Q: A tyrosine stands out from a loop of Paraferrimonas flavodoxin, between a glycine-bearing loop and a patch of glutamates. What does a minibinder need to suit that site?

The target sequence is: MNRVTLVYGTVYGSAESVAESLEAYFIEQGLTTSLIEEATIDDITQLSPQEDLLIVITSTTGQGDLPETIYPLHQQLSEQFPLLNGLPFKVVALGDSSYTDSYCGAGQKMQTLLEELQGKPLSSMLAIDSLETMEPEQDALAWAQSFIEQRHDASVA

The starting binder, 66 residues long, is: SEARIRELEEQIKQINAQYRQLEPIGYHPPPDENHPEQQRARARYEILKARKDALKAELAEARRRQ

In silico complex, binder last:
């Protein structure tokens, strides 16, 4: 895996800020990194399972709904149902646990769909709770740092 | 220069912090064109996003010159 593609769904910028922090980090680690605003289905289906990692960062709106900046991507993927052939992916969900019935619902929708399309999750969805942190970028970076350390340890061994 | 790069990075960080003032991370009501507070937040976000995009372009140029 040599390339990282970041897509995000945001209403007022928090998921964008998280994606930008991850972009800067992966660039510093020497990975080719793309951050795509308002991604389309072609941005996903062009990715190679052997070369690419997909990272989806999304906040939640309404009753567990996807923000309008990522909802069309989910709709296109659901309707066209392209098989991803084990494309590695990670979902980073922003949520507020005081809304227990809809907590991180947008992220869960993306996680479920990517699994249905035969994407390969690196790990379970990362859920970042606005009741527990004012800096969601730090939680996302902690995951990314752990992922890079594990990848480095495997390649050195 | 490195001073200019640090100044641009700080301005971008301040814009990202202002996003949090518009709403809590992670949960947002659906858009409602008759809700004045949502209209103001959306308008403010668009102004901040345009300024951030301009700063990111300027930062990229400053890094190329260094």
């Amino acid at each position: 895996m040599n390339r990282v593609t970041l897509v995000y769904g945001t209403v007022y910028g928090s998921a964008e800020s998280v994606a930008e922090s991850l972009e800067a980090y992966f660039i510093e680690q020497g990975l080719t990194t793309s951050l795509i605003e308002e991604a389309t289905i072609d941005d996903i289906t062009q990715l190679s399972p052997q070369e690419d990692l997909l990272i989806v960062i999304t906040s939640t709106t309404g009753q567990g709904d996807l923000p309008e900046t990522i909802y069309p991507l989910h709709q296109q993927l659901s309707e066209q149902f392209p098989l991803l052939n084990g494309l590695p992916f990670k979902v980073v969900a922003l949520g507020d646990s005081s809304y227990t019935d809809s907590y991180c619902g947008a992220g869960q929708k993306m996680q479920t769909l990517l699994e249905e399309l035969q994407g390969k999750p690196l790990s379970s969805m990362l859920a970042i709770d606005s009741l527990e942190t004012m800096e969601p970028e730090q939680d996302a970076l902690a995951w990314a740092q752990s992922f890079i350390e594990q990848r480095h340890d495997a390649s050195v061994a | 220069s490195e001073a200019r790069i640090r100044e641009l990075e700080e301005q971008i960080k301040q814009i990202n912090a202002q996003y949090r003032q518009l709403e809590p991370i992670g949960y947002h009501p659906p858009p409602d064109e008759n809700h004045p507070e949502q209209q103001r937040a959306r308008a403010r976000y668009e102004i901040l996003k345009a300024r951030k995009d301009a700063l990111k372009a300027e930062l990229a140029e400053a890094r190329r010159r260094q």

A: The structures and binding effects discussed here are all predictions, with no measurement behind them. In the starting model, the binder's first and second helices flank target Tyr12. The loop between them reaches target Gly62, while lysines on the second helix face target Glu16, Glu20 and Glu37. Each design mutates the best binder so far, called the template.

Q: What does p.Gly26Tyr do?

A: Binder Gly26, late in the first helix, only grazes target Thr60. The design is predicted to bind worse. It has no reliable pose, but a ring may simply not fit where glycine approaches the target loop.

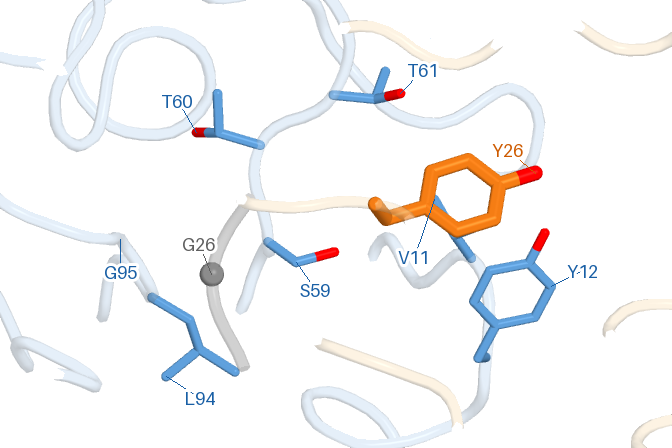
The p.Gly26Tyr mutation overlaid on the template pose, with the old residue gray, the new one orange, and target residues including Tyr12, Thr60 and Thr61 blue. Dashes in these pictures mark polar contacts in a single prediction; the description keeps to bonds found in a majority of the models.

Q: And p.Tyr45Pro, in the second helix?

A: Binder Tyr45 rests against target Tyr12 and Gly13. With proline, the design is a far poorer predicted binder and cannot be placed confidently. Proline removes the aromatic ring and lacks the backbone hydrogen a helix needs, so both packing and fold probably suffer.

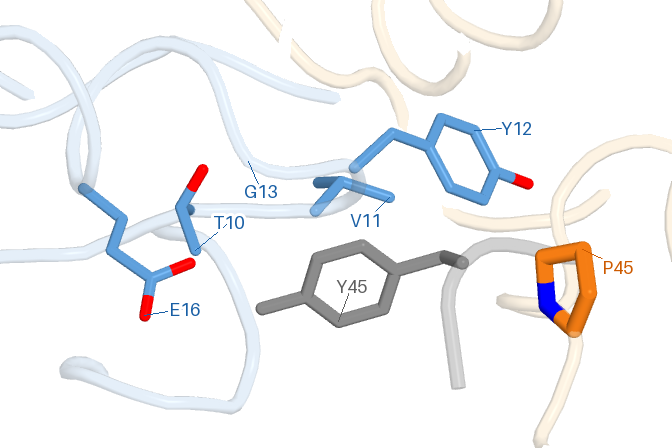
The p.Tyr45Pro mutation overlaid on the template pose near target Tyr12 and Gly13.

Q: How does p.Lys52Asn fare?

A: Binder Lys52, on the second helix, forms salt bridges with target Glu16 and Glu20. The design underperforms badly in silico. Its position is uncertain, though a short, neutral amide presumably cannot replace a long, positive side chain between those acids.

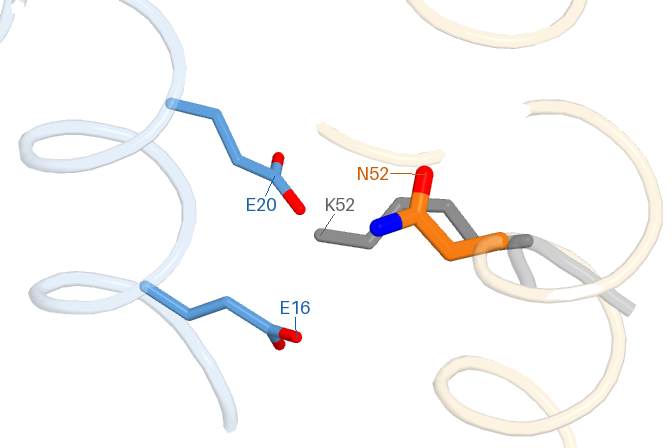
The p.Lys52Asn mutation overlaid on the template pose beside target Glu16 and Glu20.

Q: What about p.Tyr45Glu together with p.Lys52Leu?

A: These replace the ring against target Tyr12 and Gly13 and the charge paired with target Glu16 and Glu20. A much weaker binder is expected, and no dependable pose emerges. Making the binder more negative beside an acidic patch is a plausible cause, but the two effects cannot be separated.

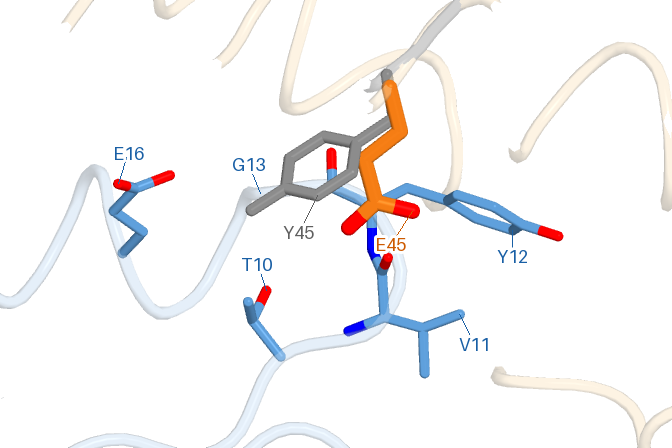
The p.Tyr45Glu mutation overlaid on the template pose near target Tyr12, Gly13 and Glu16.

Q: What happens with p.Ile25Ser?

A: Binder Ile25, in the first helix, makes no consistent contact here. Predicted binding is about the same, so the template stays. Serine brushes target Asp96 and Ser130, while binder Tyr19 stops packing against target Tyr12. The position seems to contribute little in this template.

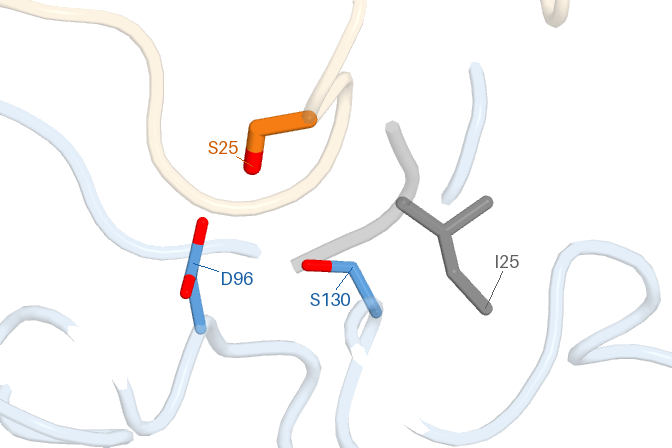
The p.Ile25Ser mutation near target Asp96 and Ser130, with the template overlaid on the new pose.

Q: And p.Tyr19His with p.Glu23Lys?

A: Both lie in the first helix. Binder Tyr19 lies against target Tyr12 and Gly13 and hydrogen-bonds to target Glu16, while binder Glu23 just reaches target Tyr12. The pair is predicted to bind worse. Without a trustworthy pose, neither the smaller ring nor the reversed charge can be singled out.

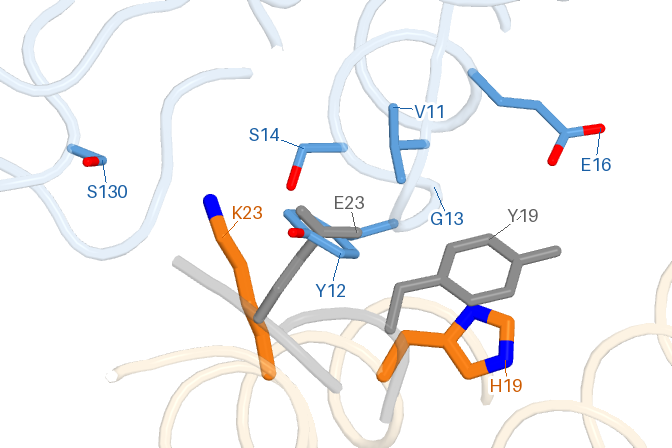
The p.Tyr19His and p.Glu23Lys mutations with target Tyr12, Gly13, Ser14 and Glu16.

Q: What comes of p.Leu22Asp?

A: Binder Leu22, in the first helix, leans on target Tyr12. The design roughly ties the template in silico and is not kept. Aspartate finds no lasting partner, and binder Tyr19 loses its packing with target Tyr12 and bond to target Glu16. New packing may compensate: binder Ile25 meets target Met134, and binder Tyr27 meets target Thr60 and Thr61.

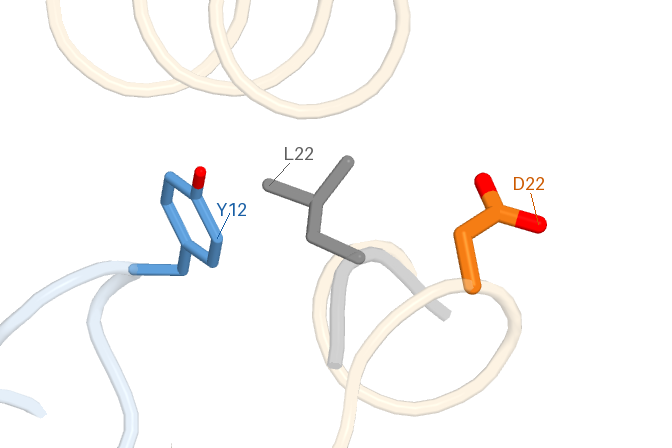
The p.Leu22Asp mutation beside target Tyr12.

Q: How about p.Lys49Ile?

A: Binder Lys49, on the second helix, lies along target Glu16 and forms salt bridges with it and target Glu37. This design is expected to be a far weaker binder. Its placement is unresolved, but isoleucine cannot pair with either carboxylate, which likely explains the drop.

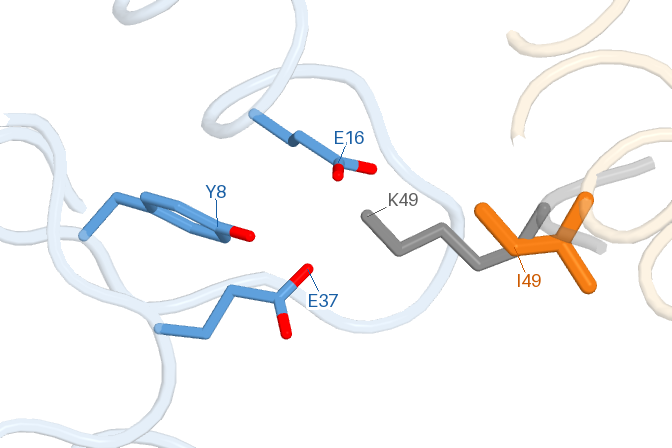
The p.Lys49Ile mutation with target Tyr8, Glu16 and Glu37.

Q: What does p.Glu23Gln change?

A: Binder Glu23 has only a glancing contact with target Tyr12. Predicted binding is essentially unchanged, and glutamate stays. Glutamine touches the ring just as lightly, suggesting that the negative charge is dispensable in this template.

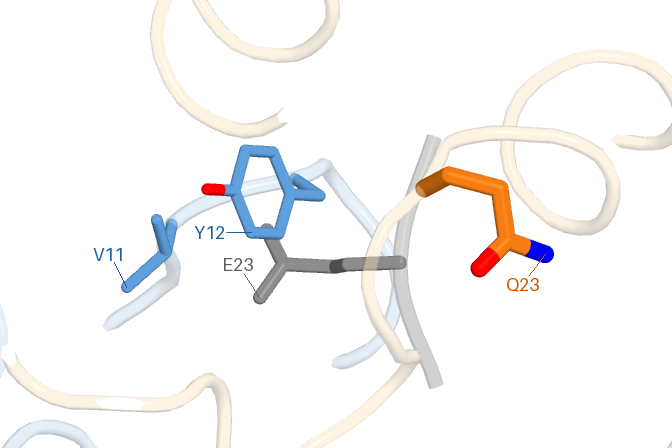
The p.Glu23Gln mutation near target Val11 and Tyr12.

Q: And p.Ile25Met combined with p.Gly26Phe?

A: Binder Ile25 has no stable partner, and binder Gly26 skims target Thr60. The combination is a poorer predicted binder, with no convincing pose. Crowding by a ring at position 26 would fit the earlier tyrosine result, although methionine may contribute.

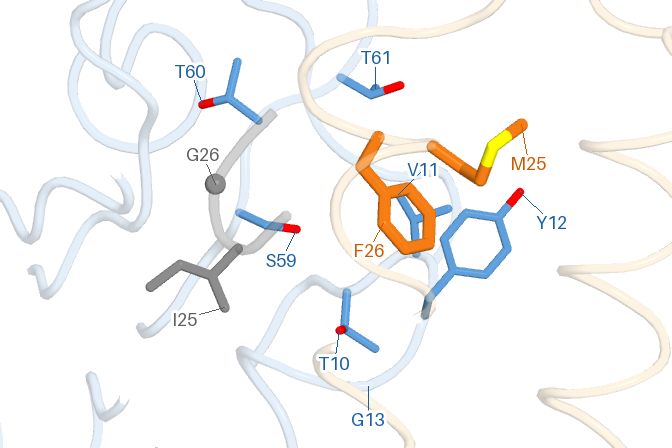
The p.Ile25Met and p.Gly26Phe mutations overlaid on the template pose near target Tyr12, Thr60 and Thr61.

Q: What of p.Pro29Ser with p.Tyr45Asn?

A: Binder Pro29, in the connecting loop, lightly touches target Thr61 and Gly62, and binder Tyr45 sits against target Tyr12 and Gly13. The design underperforms in silico, and its arrangement on the target is unclear. A looser loop, lost aromatic packing or both could be responsible.

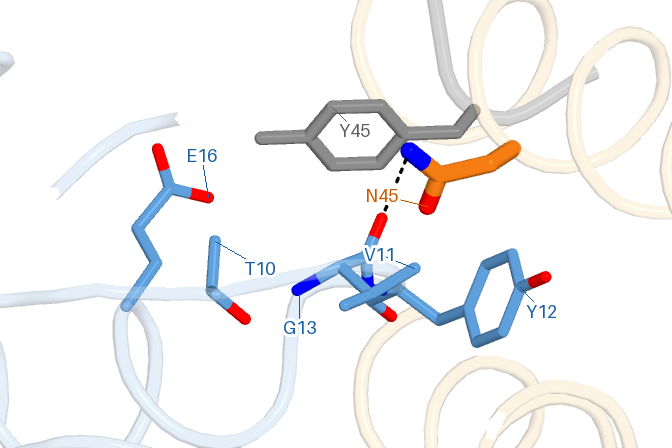
The p.Tyr45Asn mutation with target Tyr12, Gly13 and Glu16.

Q: How does p.Tyr27Gln fare?

A: Binder Tyr27 ends the first helix and rests on target Tyr99. The design is predicted to bind better and becomes the template. Gln27 makes a backbone-to-backbone hydrogen bond with target Gly62, fits against target Gly95 and hydrogen-bonds to the backbone of target Asp96. A slim, polar side chain probably suits the exposed backbone of these loops better than a broad ring.

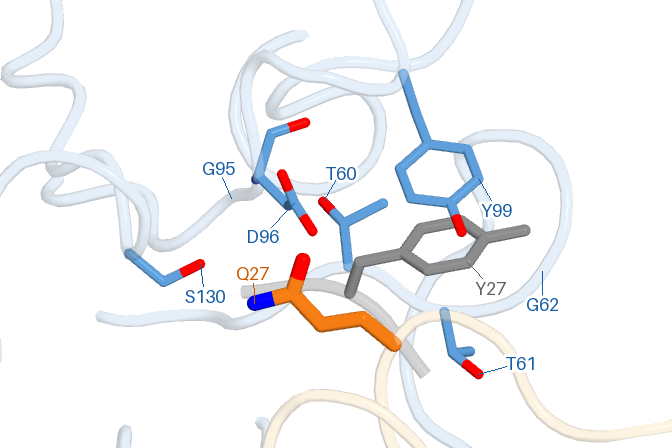
The p.Tyr27Gln mutation among target Gly62, Gly95, Asp96 and Tyr99.

Q: What about p.Gln38Leu plus p.Arg42Lys?

A: On the binder's second helix, Gln38 grazes target Tyr12 and Arg42 presses against it. The pair outperforms the template in silico, so both mutations carry forward. The new residues touch that ring much as the old ones do. Binder Lys56 gains packing with target Glu20, and binder Tyr45 loses it with target Gly13. These contacts do not clearly explain the gain, and neither mutation can take sole credit.

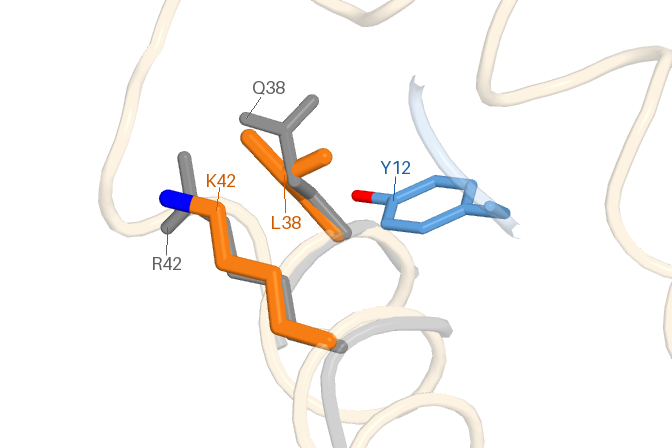
The p.Gln38Leu and p.Arg42Lys mutations beside target Tyr12.

Q: And p.Arg20Tyr?

A: Binder Arg20, in the first helix, hydrogen-bonds to the backbone of target Met134 and forms a salt bridge with target Glu137. Predicted binding holds about level, so arginine remains. Tyrosine settles against target Ser14, Ser17, Pro136 and Glu137, hydrogen-bonding to that glutamate. Elsewhere, bonds to target Ser14 and Ser59 appear, while some contacts with target Glu16 and Glu20 vanish. The gains and losses apparently cancel.

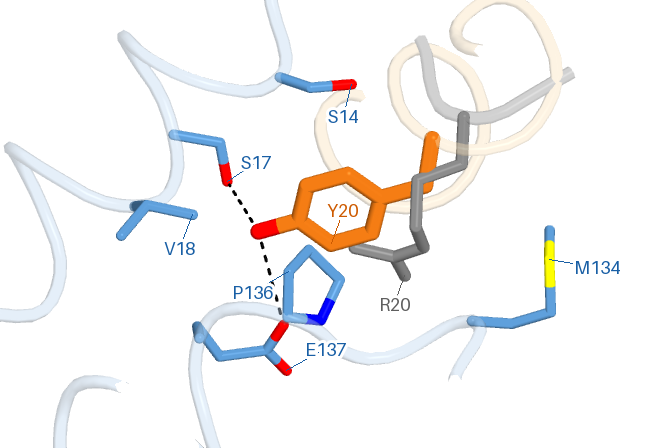
The p.Arg20Tyr mutation with target Ser14, Ser17, Met134, Pro136 and Glu137.

Q: What happens with p.Pro29Lys?

A: Binder Pro29 makes only faint contact with target Thr61 and Gly62. The design is predicted to bind far worse. Lysine hardly reaches target Thr61, binder Gln27 loses its bonds to target Gly62 and Asp96, and binder Lys42 leaves target Tyr12. New bonds from binder His28 to target Asp96 and Tyr99 do not make up the difference. Proline may matter by holding the loop in shape for its neighbours.

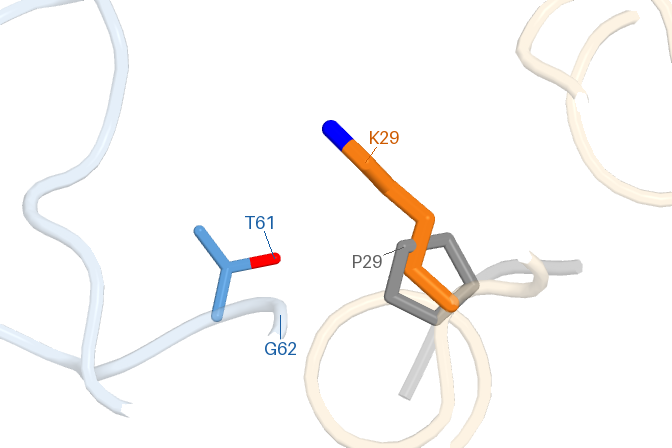
The p.Pro29Lys mutation near target Thr61 and Gly62.

Q: What does p.Glu23Arg do?

A: In the current template, binder Glu23 hydrogen-bonds to target Ser14. Arginine makes a much poorer predicted binder. It only brushes target Tyr12 and Asp96, and the binder shifts. Despite new contacts elsewhere, binder Gly26 loses its backbone bond to target Thr61, and binder Gln27 parts from target Gly62 and Gly95. Given the earlier tolerance of glutamine, length or positive charge is the likelier problem than losing the acid.

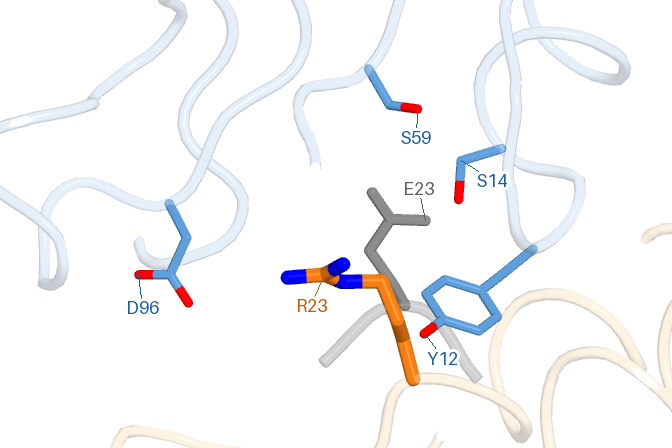
The p.Glu23Arg mutation with target Tyr12, Ser14, Ser59 and Asp96.

Q: How about p.Tyr19Met?

A: Binder Tyr19 contacts target Tyr12 and Gly13 and hydrogen-bonds to target Glu16. The design is expected to be a stronger binder and becomes the template. Methionine only skims target Tyr12 and Gly13. Binder Lys56 gains a salt bridge with target Glu16, while binder Lys49 stops packing against that residue. Removing the ring may let the lysines arrange themselves better around the acid, though methionine's own contacts do not explain the gain.

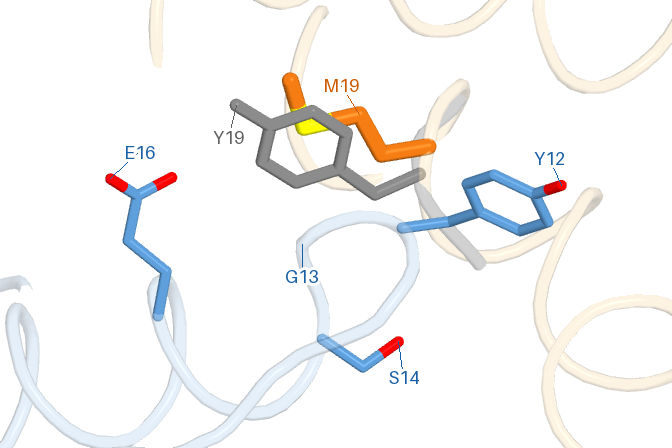
The p.Tyr19Met mutation with target Tyr12, Gly13, Ser14 and Glu16.

Q: And p.Leu22Val with p.Tyr45Phe?

A: Binder Leu22 and Tyr45 both lie against target Tyr12. In silico, the design underperforms by a wide margin. Both replacements still meet the ring, but binder Ile25 loses target Tyr12, binder Gln27 loses target Gly95, and binder Lys49 loses its salt bridge with target Glu37. Small changes here may unsettle the wider interface. The earlier tolerance of aspartate at 22 points toward the missing hydroxyl at 45, but no design isolates it.

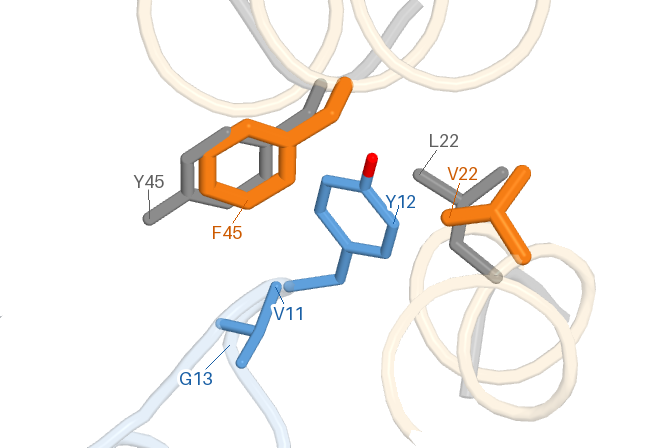
The p.Leu22Val and p.Tyr45Phe mutations near target Val11, Tyr12 and Gly13.

Q: What comes of p.Lys52Arg?

A: Binder Lys52 bridges target Glu16 and Glu20. A far weaker binder is expected, so lysine stays. Arginine keeps those salt bridges and adds packing against target Glu16, so the contacts do not explain the loss. Together with the asparagine result, this suggests that side-chain shape matters as well as charge.

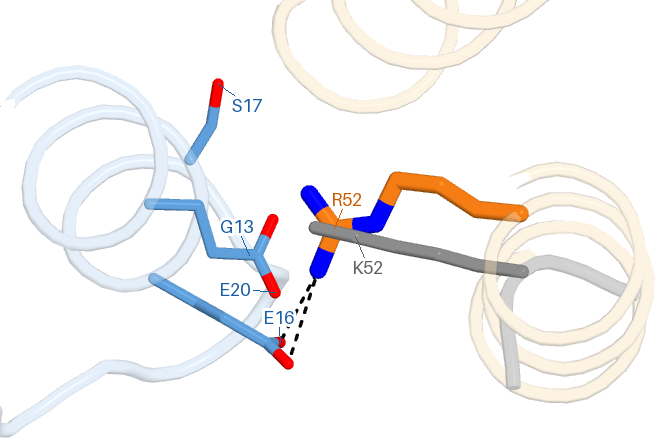
The p.Lys52Arg mutation with target Glu16, Ser17 and Glu20.

Q: Which design is best overall?

A: The one carrying p.Tyr19Met, p.Tyr27Gln, p.Gln38Leu and p.Arg42Lys. It is predicted to bind far better than the starting binder, and its interface is modelled with confidence.

Its sequence is: SEARIRELEEQIKQINAQMRQLEPIGQHPPPDENHPELQRAKARYEILKARKDALKAELAEARRRQ

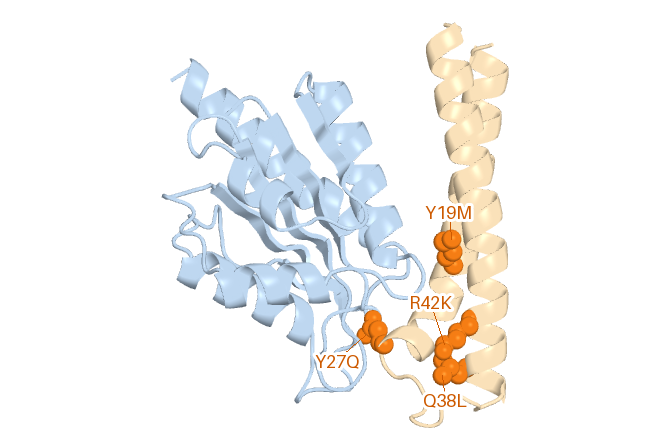
The whole final complex, with the target pale blue, the binder pale orange and side chains that differ from the start as orange spheres.

Q: So what does this target want from a binder?

A: The predictions favor lysines at binder positions 49 and 52, supported by binder Lys56, facing target Glu16, Glu20 and Glu37. Around target Tyr12, they favor keeping binder Tyr45 within a wall formed by binder Leu22, Ile25, Ala41 and Lys42, with that lysine supported only as a pair with binder Leu38. Nearby, flexible methionine is preferred to tyrosine at binder position 19.

At the target loops bearing Gly62 and Asp96, they favor close backbone contact, with binder Gly26 leaving room, Gln27 supplying hydrogen bonds and Pro29 probably holding the shape. Binder position 20 accepts arginine or tyrosine near target Glu137, and position 23 suits glutamate or, in the starting binder, glutamine.

The changes to avoid in the binder, by these predictions, are rings at 26, long positive side chains at 23, lysine at 29, neutral residues at 49 or 52, and replacements for Tyr45. Even arginine at 52, which keeps the charge and the salt bridges, is disfavored.